Reading mutations in a nanobody against a cyclic diguanosine monophosphate-binding protein

The target is cyclic diguanosine monophosphate-binding protein, or possibly one domain of it: MSQQPAERRRFTRIAFDARTELGQGQSIWPVKLIDLSLKGLLIERPEPWLGDAQQDFSVEIHLTDEVEIKMDVQLTHQERGQLGFVCRHISLESIERLRRLIEFNLGDPQELERELGALIEV

The starting nanobody, numbered sequentially along its chain: QVQLQESGGGLVQAGGSLRLSCAGSGRLSDFDYVAWFRQAPGKEREFVSSIFSPTGSTVYRDSVKGRFTIARDNAANAVYLQMNSLKPEDTAVYYCAALRLSDPSDYWGQGTQVTVSS

A model of the two together, with the target as the first chain:
């Protein structure tokens, strides 16, 4: 029984269709992105799937031919055909791109400021 | 330095229509997104609609779906917001914004007032 859901409704999720690659070690999977938030992402599980859930993954989301978002992510959820990841590390450049992407895809600017504050603690 | 200018706002009765236009001093098709936002007095700015230039894909705030249509006219170098079945709650200053994802700056117009009377 999966644990559900400690962070329901805290982070705005958008559906966004972009070329996305999931990496681990020497393995690279082109994957279908389902949704994206400041906290992480949901993808369709690639076939074949040989990822090690105990190790972090890298993600590249290609927003345009010249612009990408890069993250280090941890697998936190597997449900029939879908993989959920939370972001473990993201550069300032990538998170700013992600914030702007969400804002222009139905994101509430004030809600995004609160979401960023929740993620960026010193 | 692209400047954006909105036009087409005004006073209209509930149930009426307006078409807003966003023009730019540079090519709007060079931006990844062009979007409309609005802000009513005493409220926070909120997203209304956007168009993604690479695919033409559009997004709408739920409260305007089916009533508002965003469209781009590359020949006229303009983006429009057709607003039908207007309601008093649509009363706001409407802003055009443009975003190039590779550029740390985003660009905003000065806004155009839309007032919907009952």
């Amino acid at each position: 029984m999966s644990q559900q859901p400690a962070e329901r409704r805290r982070f705005t999720r958008i559906a966004f269709d972009a070329r996305t690659e999931l990496g681990q070690g020497q393995s690279i999977w082109p994957v279908k992105l389902i949704d994206l938030s400041l906290k992480g992402l949901l993808i369709e599980r690639p076939e074949p799937w040989l990822g090690d859930a105990q190790q972090d993954f890298s993600v590249e989301i290609h927003l345009t031919d010249e612009v990408e978002i890069k993250m280090d992510v941890q697998l936190t959820h597997q449900e029939r055909g879908q993989l959920g990841f939370v972001c473990r590390h993201i550069s300032l450049e990538s998170i700013e791109r992600l914030r702007r992407l969400i804002e222009f895809n139905l994101g509430d600017p004030q809600e995004l400021e609160r979401e960023l504050g929740a993620l960026i603690e010193v | 330095q692209v400047q954006l200018q909105e036009s087409g706002g005004g006073l209209v009765q509930a149930g009426g229509s307006l078409r807003l236009s966003c023009a730019g001093s540079g090519r709007l098709s060079d931006f990844d997104y062009v979007a409309w936002f609005r802000q009513a007095p005493g409220k926070e700015r909120e997203f209304v609609s956007s168009i993604f230039s690479p695919t033409g894909s559009t997004v709408y705030r739920d409260s305007v779906k089916g009533r508002f249509t965003i469209a781009r006219d590359n020949a006229a170098n303009a983006v429009y917001l057709q607003m039908n079945s207007l309601k008093p709650e649509d009363t706001a200053v409407y802003y055009c914004a443009a975003l190039r994802l590779s550029d740390p700056s985003d660009y905003w117009g000065q806004g155009t007032q839309v007032t919907v009377s009952s």

Every structure and binding effect here is a computer prediction, not a measurement.

Round 1 makes V59P in the binder's CDR2 and L99E in its CDR3. Val59 grazes target Asn105 and Leu106, while Leu99 rests against target Arg100 and Phe104. What is the expected affinity change? Prediction: a large decrease. No reliable pose emerges. A charge beside the target's aromatic ring is probably costly, and proline may distort the backbone.

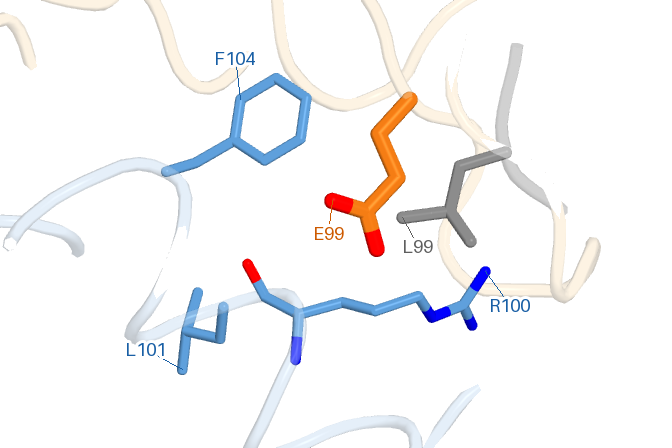
L99E near target Arg100, Leu101 and Phe104, with the old side chain gray, the new one orange and target residues blue. The close-ups each come from a single predicted structure, whose polar contacts are dashed; the text counts only contacts that most of the models share.

Round 2 combines F52Y, S102L and D103E. Binder Phe52 brushes target Leu63, Ser102 skims target Val67 and Arg97, and Asp103 makes a backbone hydrogen bond with target Arg100. Do these mutations leave binding better or worse than the running best? Prediction: worse. Tyr52 finds no lasting partner, Leu102 meets target Glu66 and Val67, and Glu103 keeps the bond. These contacts do not explain the decline.

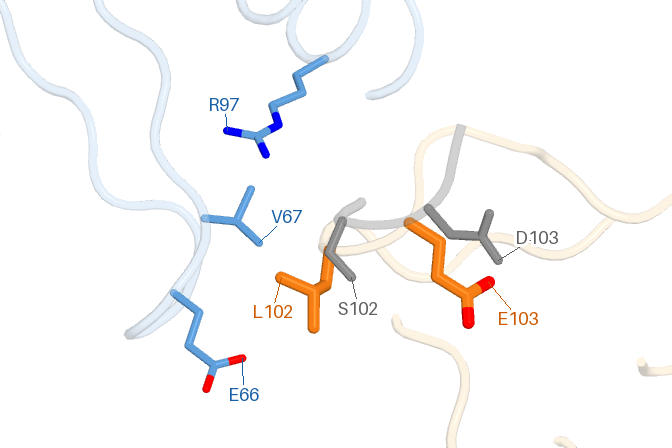
S102L and D103E near target Glu66, Val67 and Arg97.

Round 3 tries D32S, A97R and P104E. Binder Asp32, in CDR1, lightly touches target Thr64, Ala97 sits against target Phe104, and Pro104 grazes target Arg100. Is this variant a stronger or weaker binder? Prediction: weaker. Its placement is uncertain, but a long, charged arginine may fit poorly where alanine meets the ring.

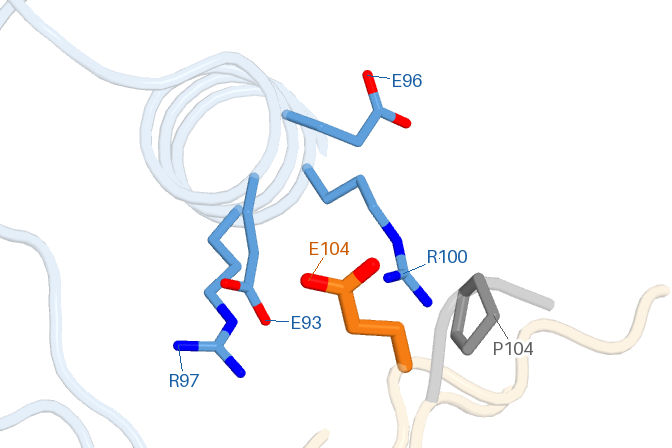
P104E, laid onto the earlier pose, near target Glu93, Glu96, Arg97 and Arg100.

Round 4 brings D32I, S50T and A97P. Binder Asp32 skims target Thr64, Ala97 contacts target Phe104, and Ser50 hydrogen-bonds to that phenylalanine's backbone. How should affinity change? Prediction: a large decrease. The model cannot settle on a pose. Threonine's extra methyl or proline's constrained backbone could disturb the fit around target Phe104.

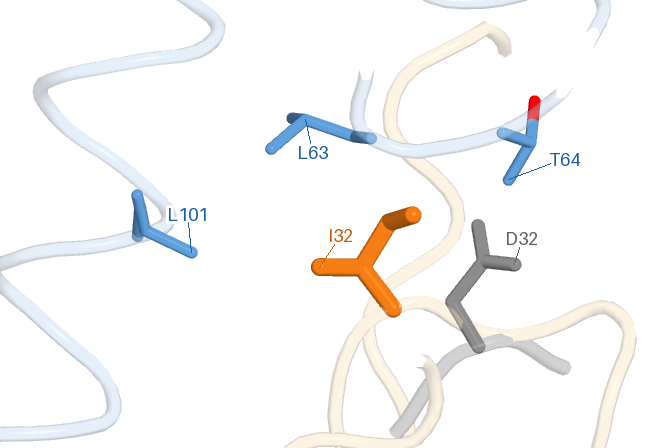
D32I near target Leu63, Thr64 and Leu101.

Round 5 makes S50Y, A98S and D103E. Binder Ser50 bonds to the backbone of target Phe104, Ala98 brushes that residue, and Asp103 has its backbone bond with target Arg100. Is binding better or worse? Prediction: far worse, with no dependable pose. Both replacements tried for Ser50 are larger, so space there may be tight, though neither is tested alone.

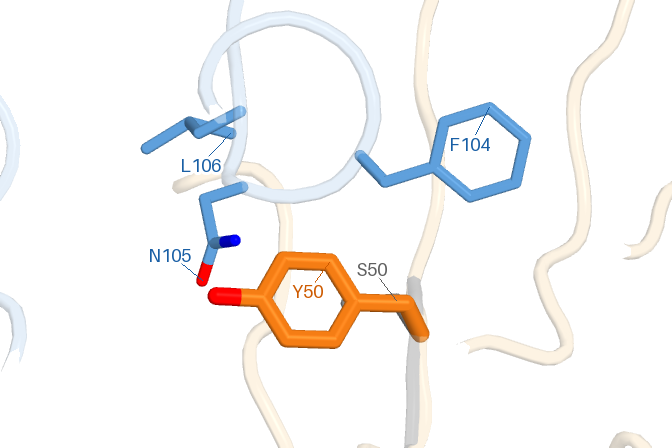
S50Y, laid onto the earlier pose, near target Phe104, Asn105 and Leu106.

Round 6 pairs S102T with D106V in CDR3. Binder Ser102 lies at the edge of target Val67 and Arg97, and Asp106 just reaches target Arg100. Is the variant stronger or weaker? Prediction: neither, about on par. Thr102 stays peripheral, while Val106 nestles against target Arg100 and Phe104. Binder Asp103 and Ser105 lose their backbone bonds with target Arg100, perhaps cancelling the added packing. The starting design remains the running best.

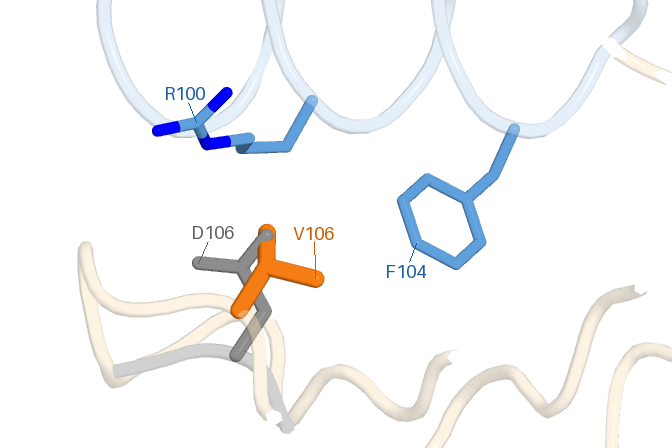
D106V near target Arg100 and Phe104.

Round 7 tests A35V, P104L and D106N. Binder Ala35, in CDR1, lies against target Phe104, while Pro104 and Asp106 graze target Arg100. What happens to affinity? Prediction: a large decrease. No trustworthy complex forms. Valine's branches may crowd the target's ring, although the CDR3 mutations could also be responsible.

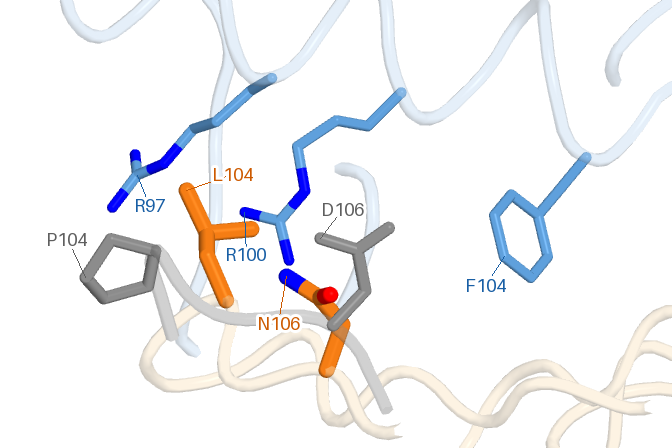
P104L and D106N, laid onto the earlier pose, near target Arg97, Arg100 and Phe104.

Round 8 makes R100K and D106E. The binder's Arg100 has a backbone hydrogen bond with the target's Arg100, which binder Asp106 only skims. Is binding better or worse than the running best? Prediction: better. Glu106 forms a salt bridge with target Arg99 and leans on target Arg100, despite the like charge of target Glu103 nearby. Binder Lys100 and Ser105 lack the earlier backbone bonds, but binder Leu101 gains one, and binder Phe52 now meets target Phe16. Glutamate's longer reach plausibly helps, though its effect is not isolated. Both mutations carry forward.

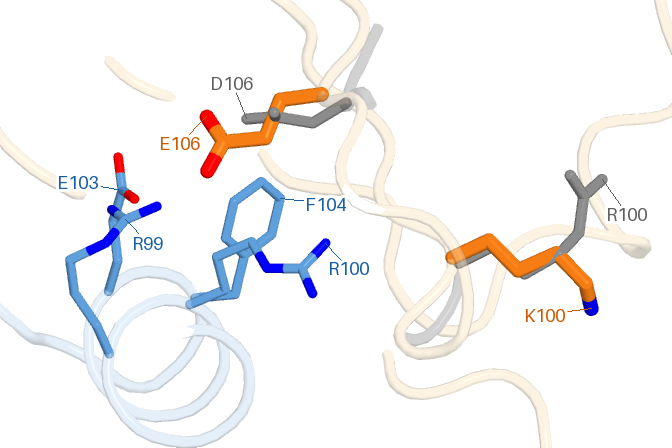
D106E and R100K near target Arg99, Arg100, Glu103 and Phe104.

Round 9 combines D32I, Y33F and L101T. Binder Asp32 brushes target Thr64. Tyr33, in CDR1, covers target Leu101, Phe104 and Asn105, hydrogen-bonding to the last. Binder Leu101 contacts target Leu63 and Val67, besides its backbone bond with target Arg100. Is this a stronger or weaker binder? Prediction: much weaker, with no clear pose. Phenylalanine lacks tyrosine's hydroxyl and threonine offers less nonpolar surface than leucine, so either could contribute.

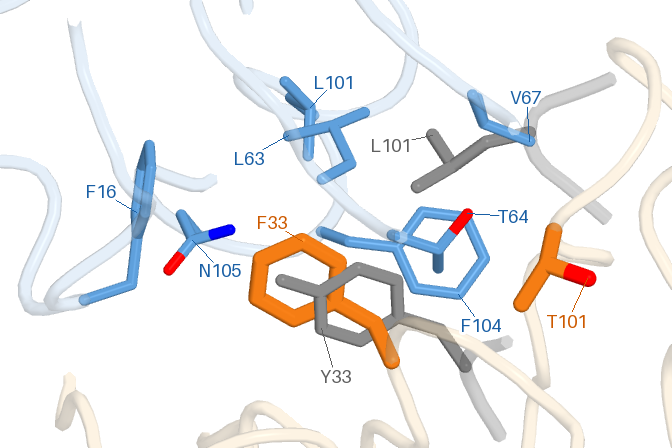
Y33F and L101T near target Leu63, Val67, Leu101, Phe104 and Asn105.

Round 10 tries L101W, D103E and P104Q. Binder Leu101 rests on target Leu63 and Val67 and, like Asp103, bonds through the backbone with target Arg100, which Pro104 grazes. What affinity change is expected? Prediction: none to speak of. Trp101 spreads across target Leu63, Thr64, Val67, Arg97, Arg100 and Leu101, and Gln104 hydrogen-bonds with target Glu93 and Arg100. Glu103 has no stable contact, which may offset these additions. The mutations are not kept.

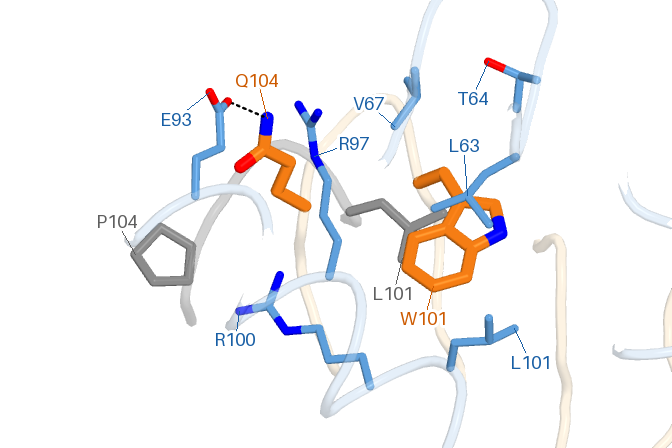
L101W and P104Q near target Leu63, Val67, Glu93, Arg97 and Arg100.

Round 11 makes D32Y, Y33W and F52Y. Binder Asp32 skims target Thr64, Tyr33 spans target Leu101, Phe104 and Asn105, and Phe52 touches target Phe16. Does binding get better or worse? Prediction: far worse. The pose is unresolved. Tryptophan cannot reproduce the hydroxyl of Tyr33, and the added bulk may crowd CDR1.

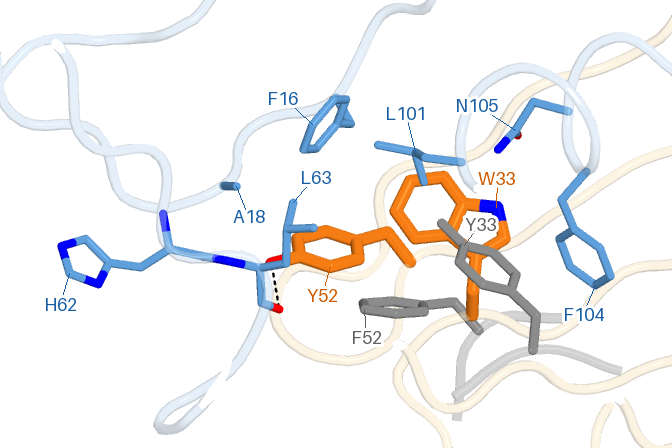
Y33W and F52Y near target Phe16, Leu63, Leu101, Phe104 and Asn105.

Round 12 pairs K100R with L101A. Binder Lys100 brushes target Arg100, while binder Leu101 bonds with that residue and covers target Leu63 and Val67. Is the variant stronger or weaker? Prediction: much weaker, without a reliable pose. The starting design accommodates arginine at 100, so suspicion falls on alanine, probably too small to cover the nonpolar patch.

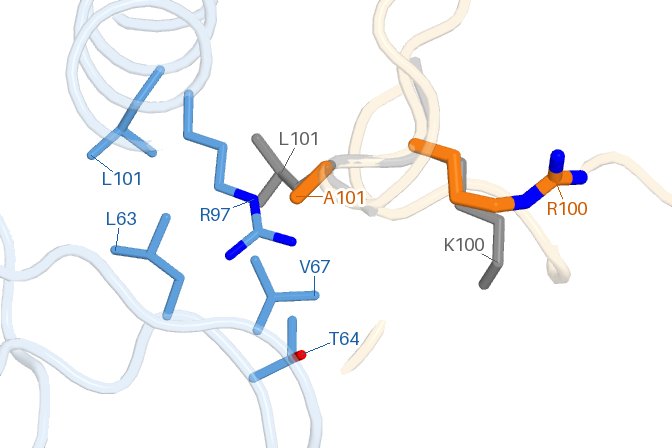
L101A and K100R, laid onto the earlier pose, near target Leu63, Val67 and Arg97.

Round 13 brings Y33I, P104E and E106D. Binder Tyr33 hydrogen-bonds to target Asn105, Pro104 skims target Arg100, and Glu106 pairs with target Arg99. Which way does affinity move? Prediction: down. Ile33 still contacts target Leu101 and Phe104 but loses Asn105. Glu104 sits beside the like-charged target Glu96, and the shorter Asp106 pairs with target Arg100 instead of Arg99. Backbone bonds from binder Leu101 and Asp103 also vanish, so several costs may add up.

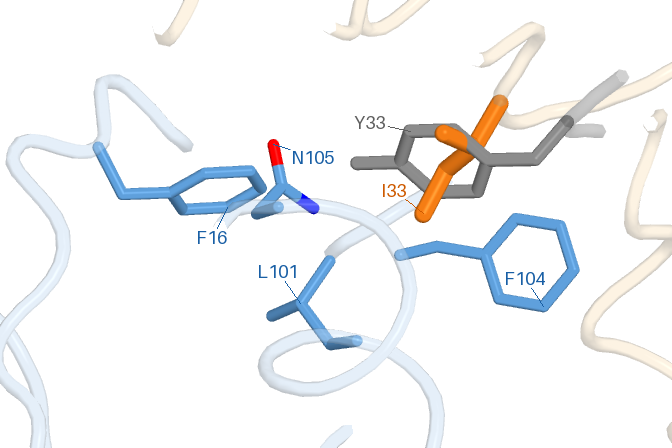
Y33I near target Phe16, Leu101, Phe104 and Asn105.

Round 14 combines Y33I, F52L and E106D. Binder Tyr33 bonds to target Asn105, Phe52 lies against target Phe16, and Glu106 bridges to target Arg99. Is binding better or worse than the running best? Prediction: far worse, with no credible pose. Round 13 retains a pose with Ile33 and Asp106, so removing the ring at 52 may do further harm.

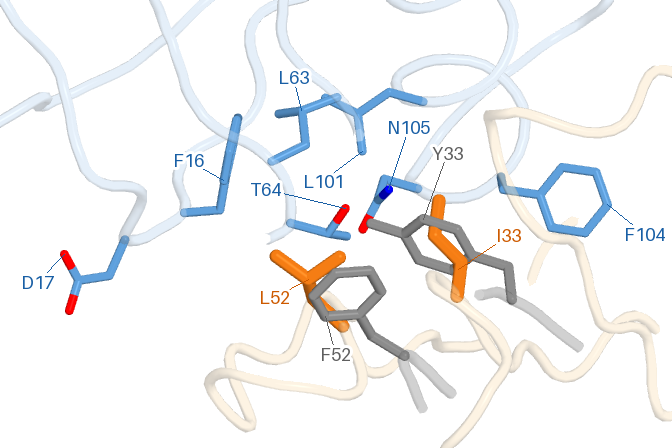
Y33I and F52L near target Phe16, Leu63, Leu101, Phe104 and Asn105.

Round 15 makes Y33D and A35G. Both Tyr33 and Ala35 of the binder press against target Phe104, with Tyr33 also reaching target Leu101 and Asn105. Is this binder stronger or weaker? Prediction: much weaker. Its position is undetermined, but the mutations likely strip nonpolar cover from the target's ring and put a charge beside it.

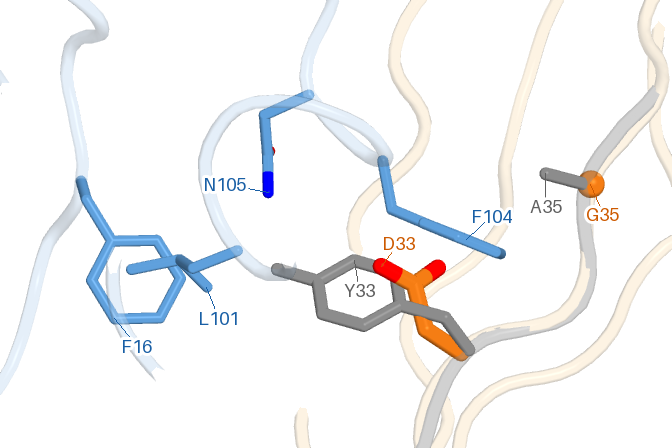
Y33D and A35G, laid onto the earlier pose, near target Leu101, Phe104 and Asn105.

Round 16 tests S102F and P104W. Binder Ser102 lightly contacts target Val67 and Arg97, and Pro104 grazes target Arg100. What is the expected effect on affinity? Prediction: a large decrease. No convincing pose appears. Two more large rings may reshape CDR3 or fit poorly along this highly charged target helix.

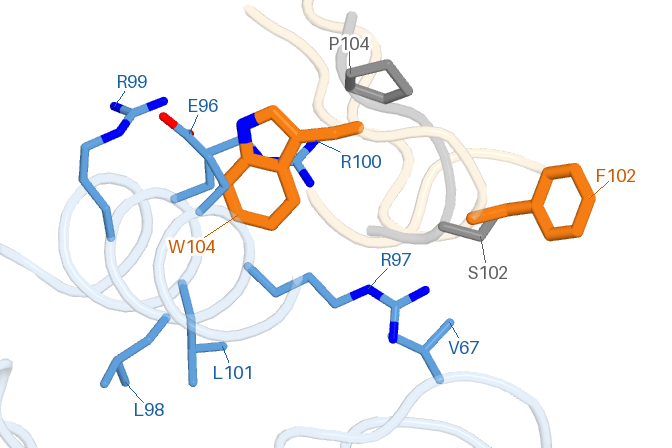
P104W and S102F, laid onto the earlier pose, near target Val67, Glu96, Arg97 and Arg100.

Round 17 combines F52Y, L101W and P104Q. Binder Phe52 touches target Phe16, binder Leu101 covers target Leu63 and Val67, and Pro104 skims target Arg100. Is binding better or worse? Prediction: far better. Trp101 again stretches from target Leu63, Thr64 and Val67 to Arg97, Arg100 and Leu101. Gln104 hydrogen-bonds to target Arg97 and makes a backbone bond with target Arg100, while Tyr52 only brushes target Leu63. In the framework, Phe37 shifts from target Phe104 to Pro109, Glu44 pairs with target Arg114, and Arg45 bonds with target Gln110.

Broad tryptophan packing and new polar bonds probably help, yet round 10 has the same Trp101 and Gln104 without a predicted gain. The difference lies in adding Tyr52, keeping Asp103, or both, and their own contacts do not explain it. All three mutations carry forward.

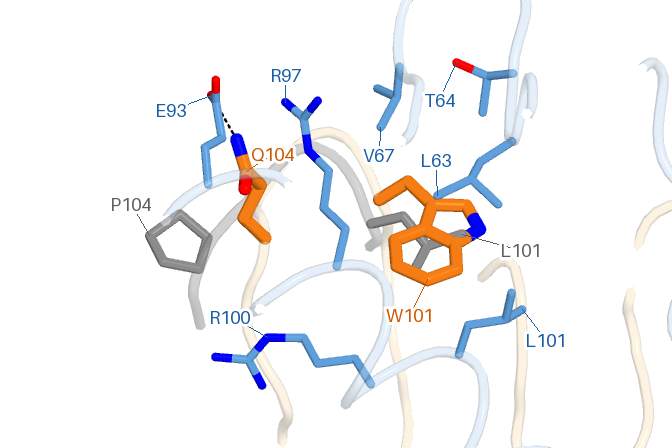
L101W and P104Q near target Leu63, Thr64, Val67, Arg97, Arg100 and Leu101.

Round 18 makes L99F and S105R. Binder Leu99 rests against target Arg100 and Phe104, and Ser105 grazes target Arg100. Is the variant stronger or weaker than the running best? Prediction: much weaker. Phe99 keeps the same partners, Arg105 finds no steady one, and binder Gln104 loses its bond to target Arg97. Extra bulk, or positive charge near the target's arginines, may displace the loop.

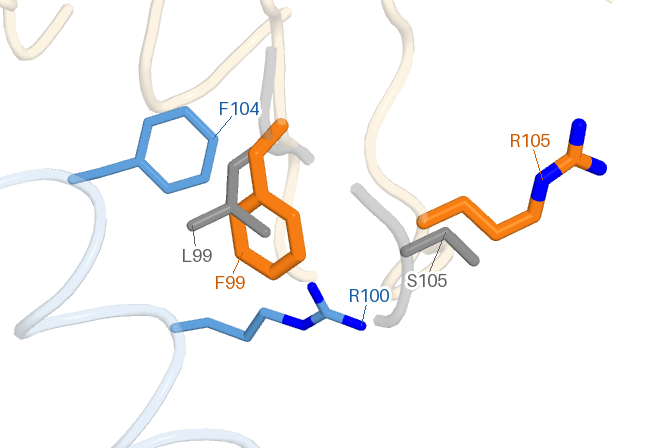
L99F and S105R near target Arg100 and Phe104.

The overall best is the round 17 design, carrying F52Y, R100K, L101W, P104Q and D106E. It has a confidently modelled interface and is predicted to bind far better than the start: QVQLQESGGGLVQAGGSLRLSCAGSGRLSDFDYVAWFRQAPGKEREFVSSIYSPTGSTVYRDSVKGRFTIARDNAANAVYLQMNSLKPEDTAVYYCAALKWSDQSEYWGQGTQVTVSS

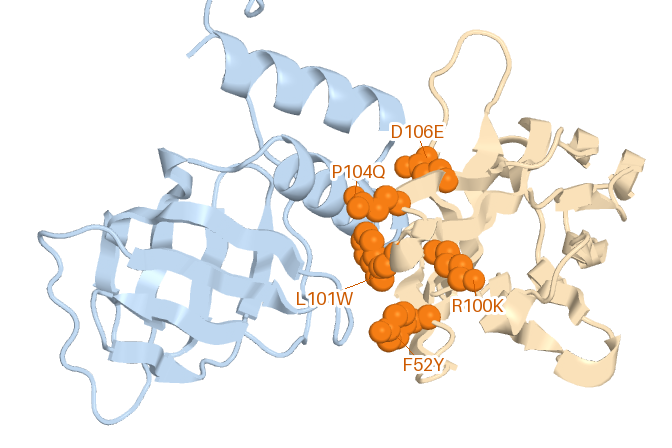
The whole final complex, with the target pale blue, the binder pale orange and side chains that differ from the start as orange spheres.

The predictions favor a binder that fits closely around target Phe104. That means small Ala35, Ser50 and Ala97, nonpolar Leu99, framework Phe47, and Tyr33 with its hydrogen bond to target Asn105. In CDR3, they favor a large aromatic at 101 over target Leu63 and Val67, a neutral hydrogen-bonding side chain at 104 near target Arg97, and glutamate at 106 reaching target Arg99 and Arg100. Framework Glu44 and Arg61 add salt bridges with target Arg114 and Asp108.

The predictions disfavor replacing binder Tyr33, adding bulk or charge around target Phe104, shrinking binder residue 101, and placing an acid at binder position 104 beside target Glu96. Because every round changes several residues together, these preferences for individual positions remain inferences.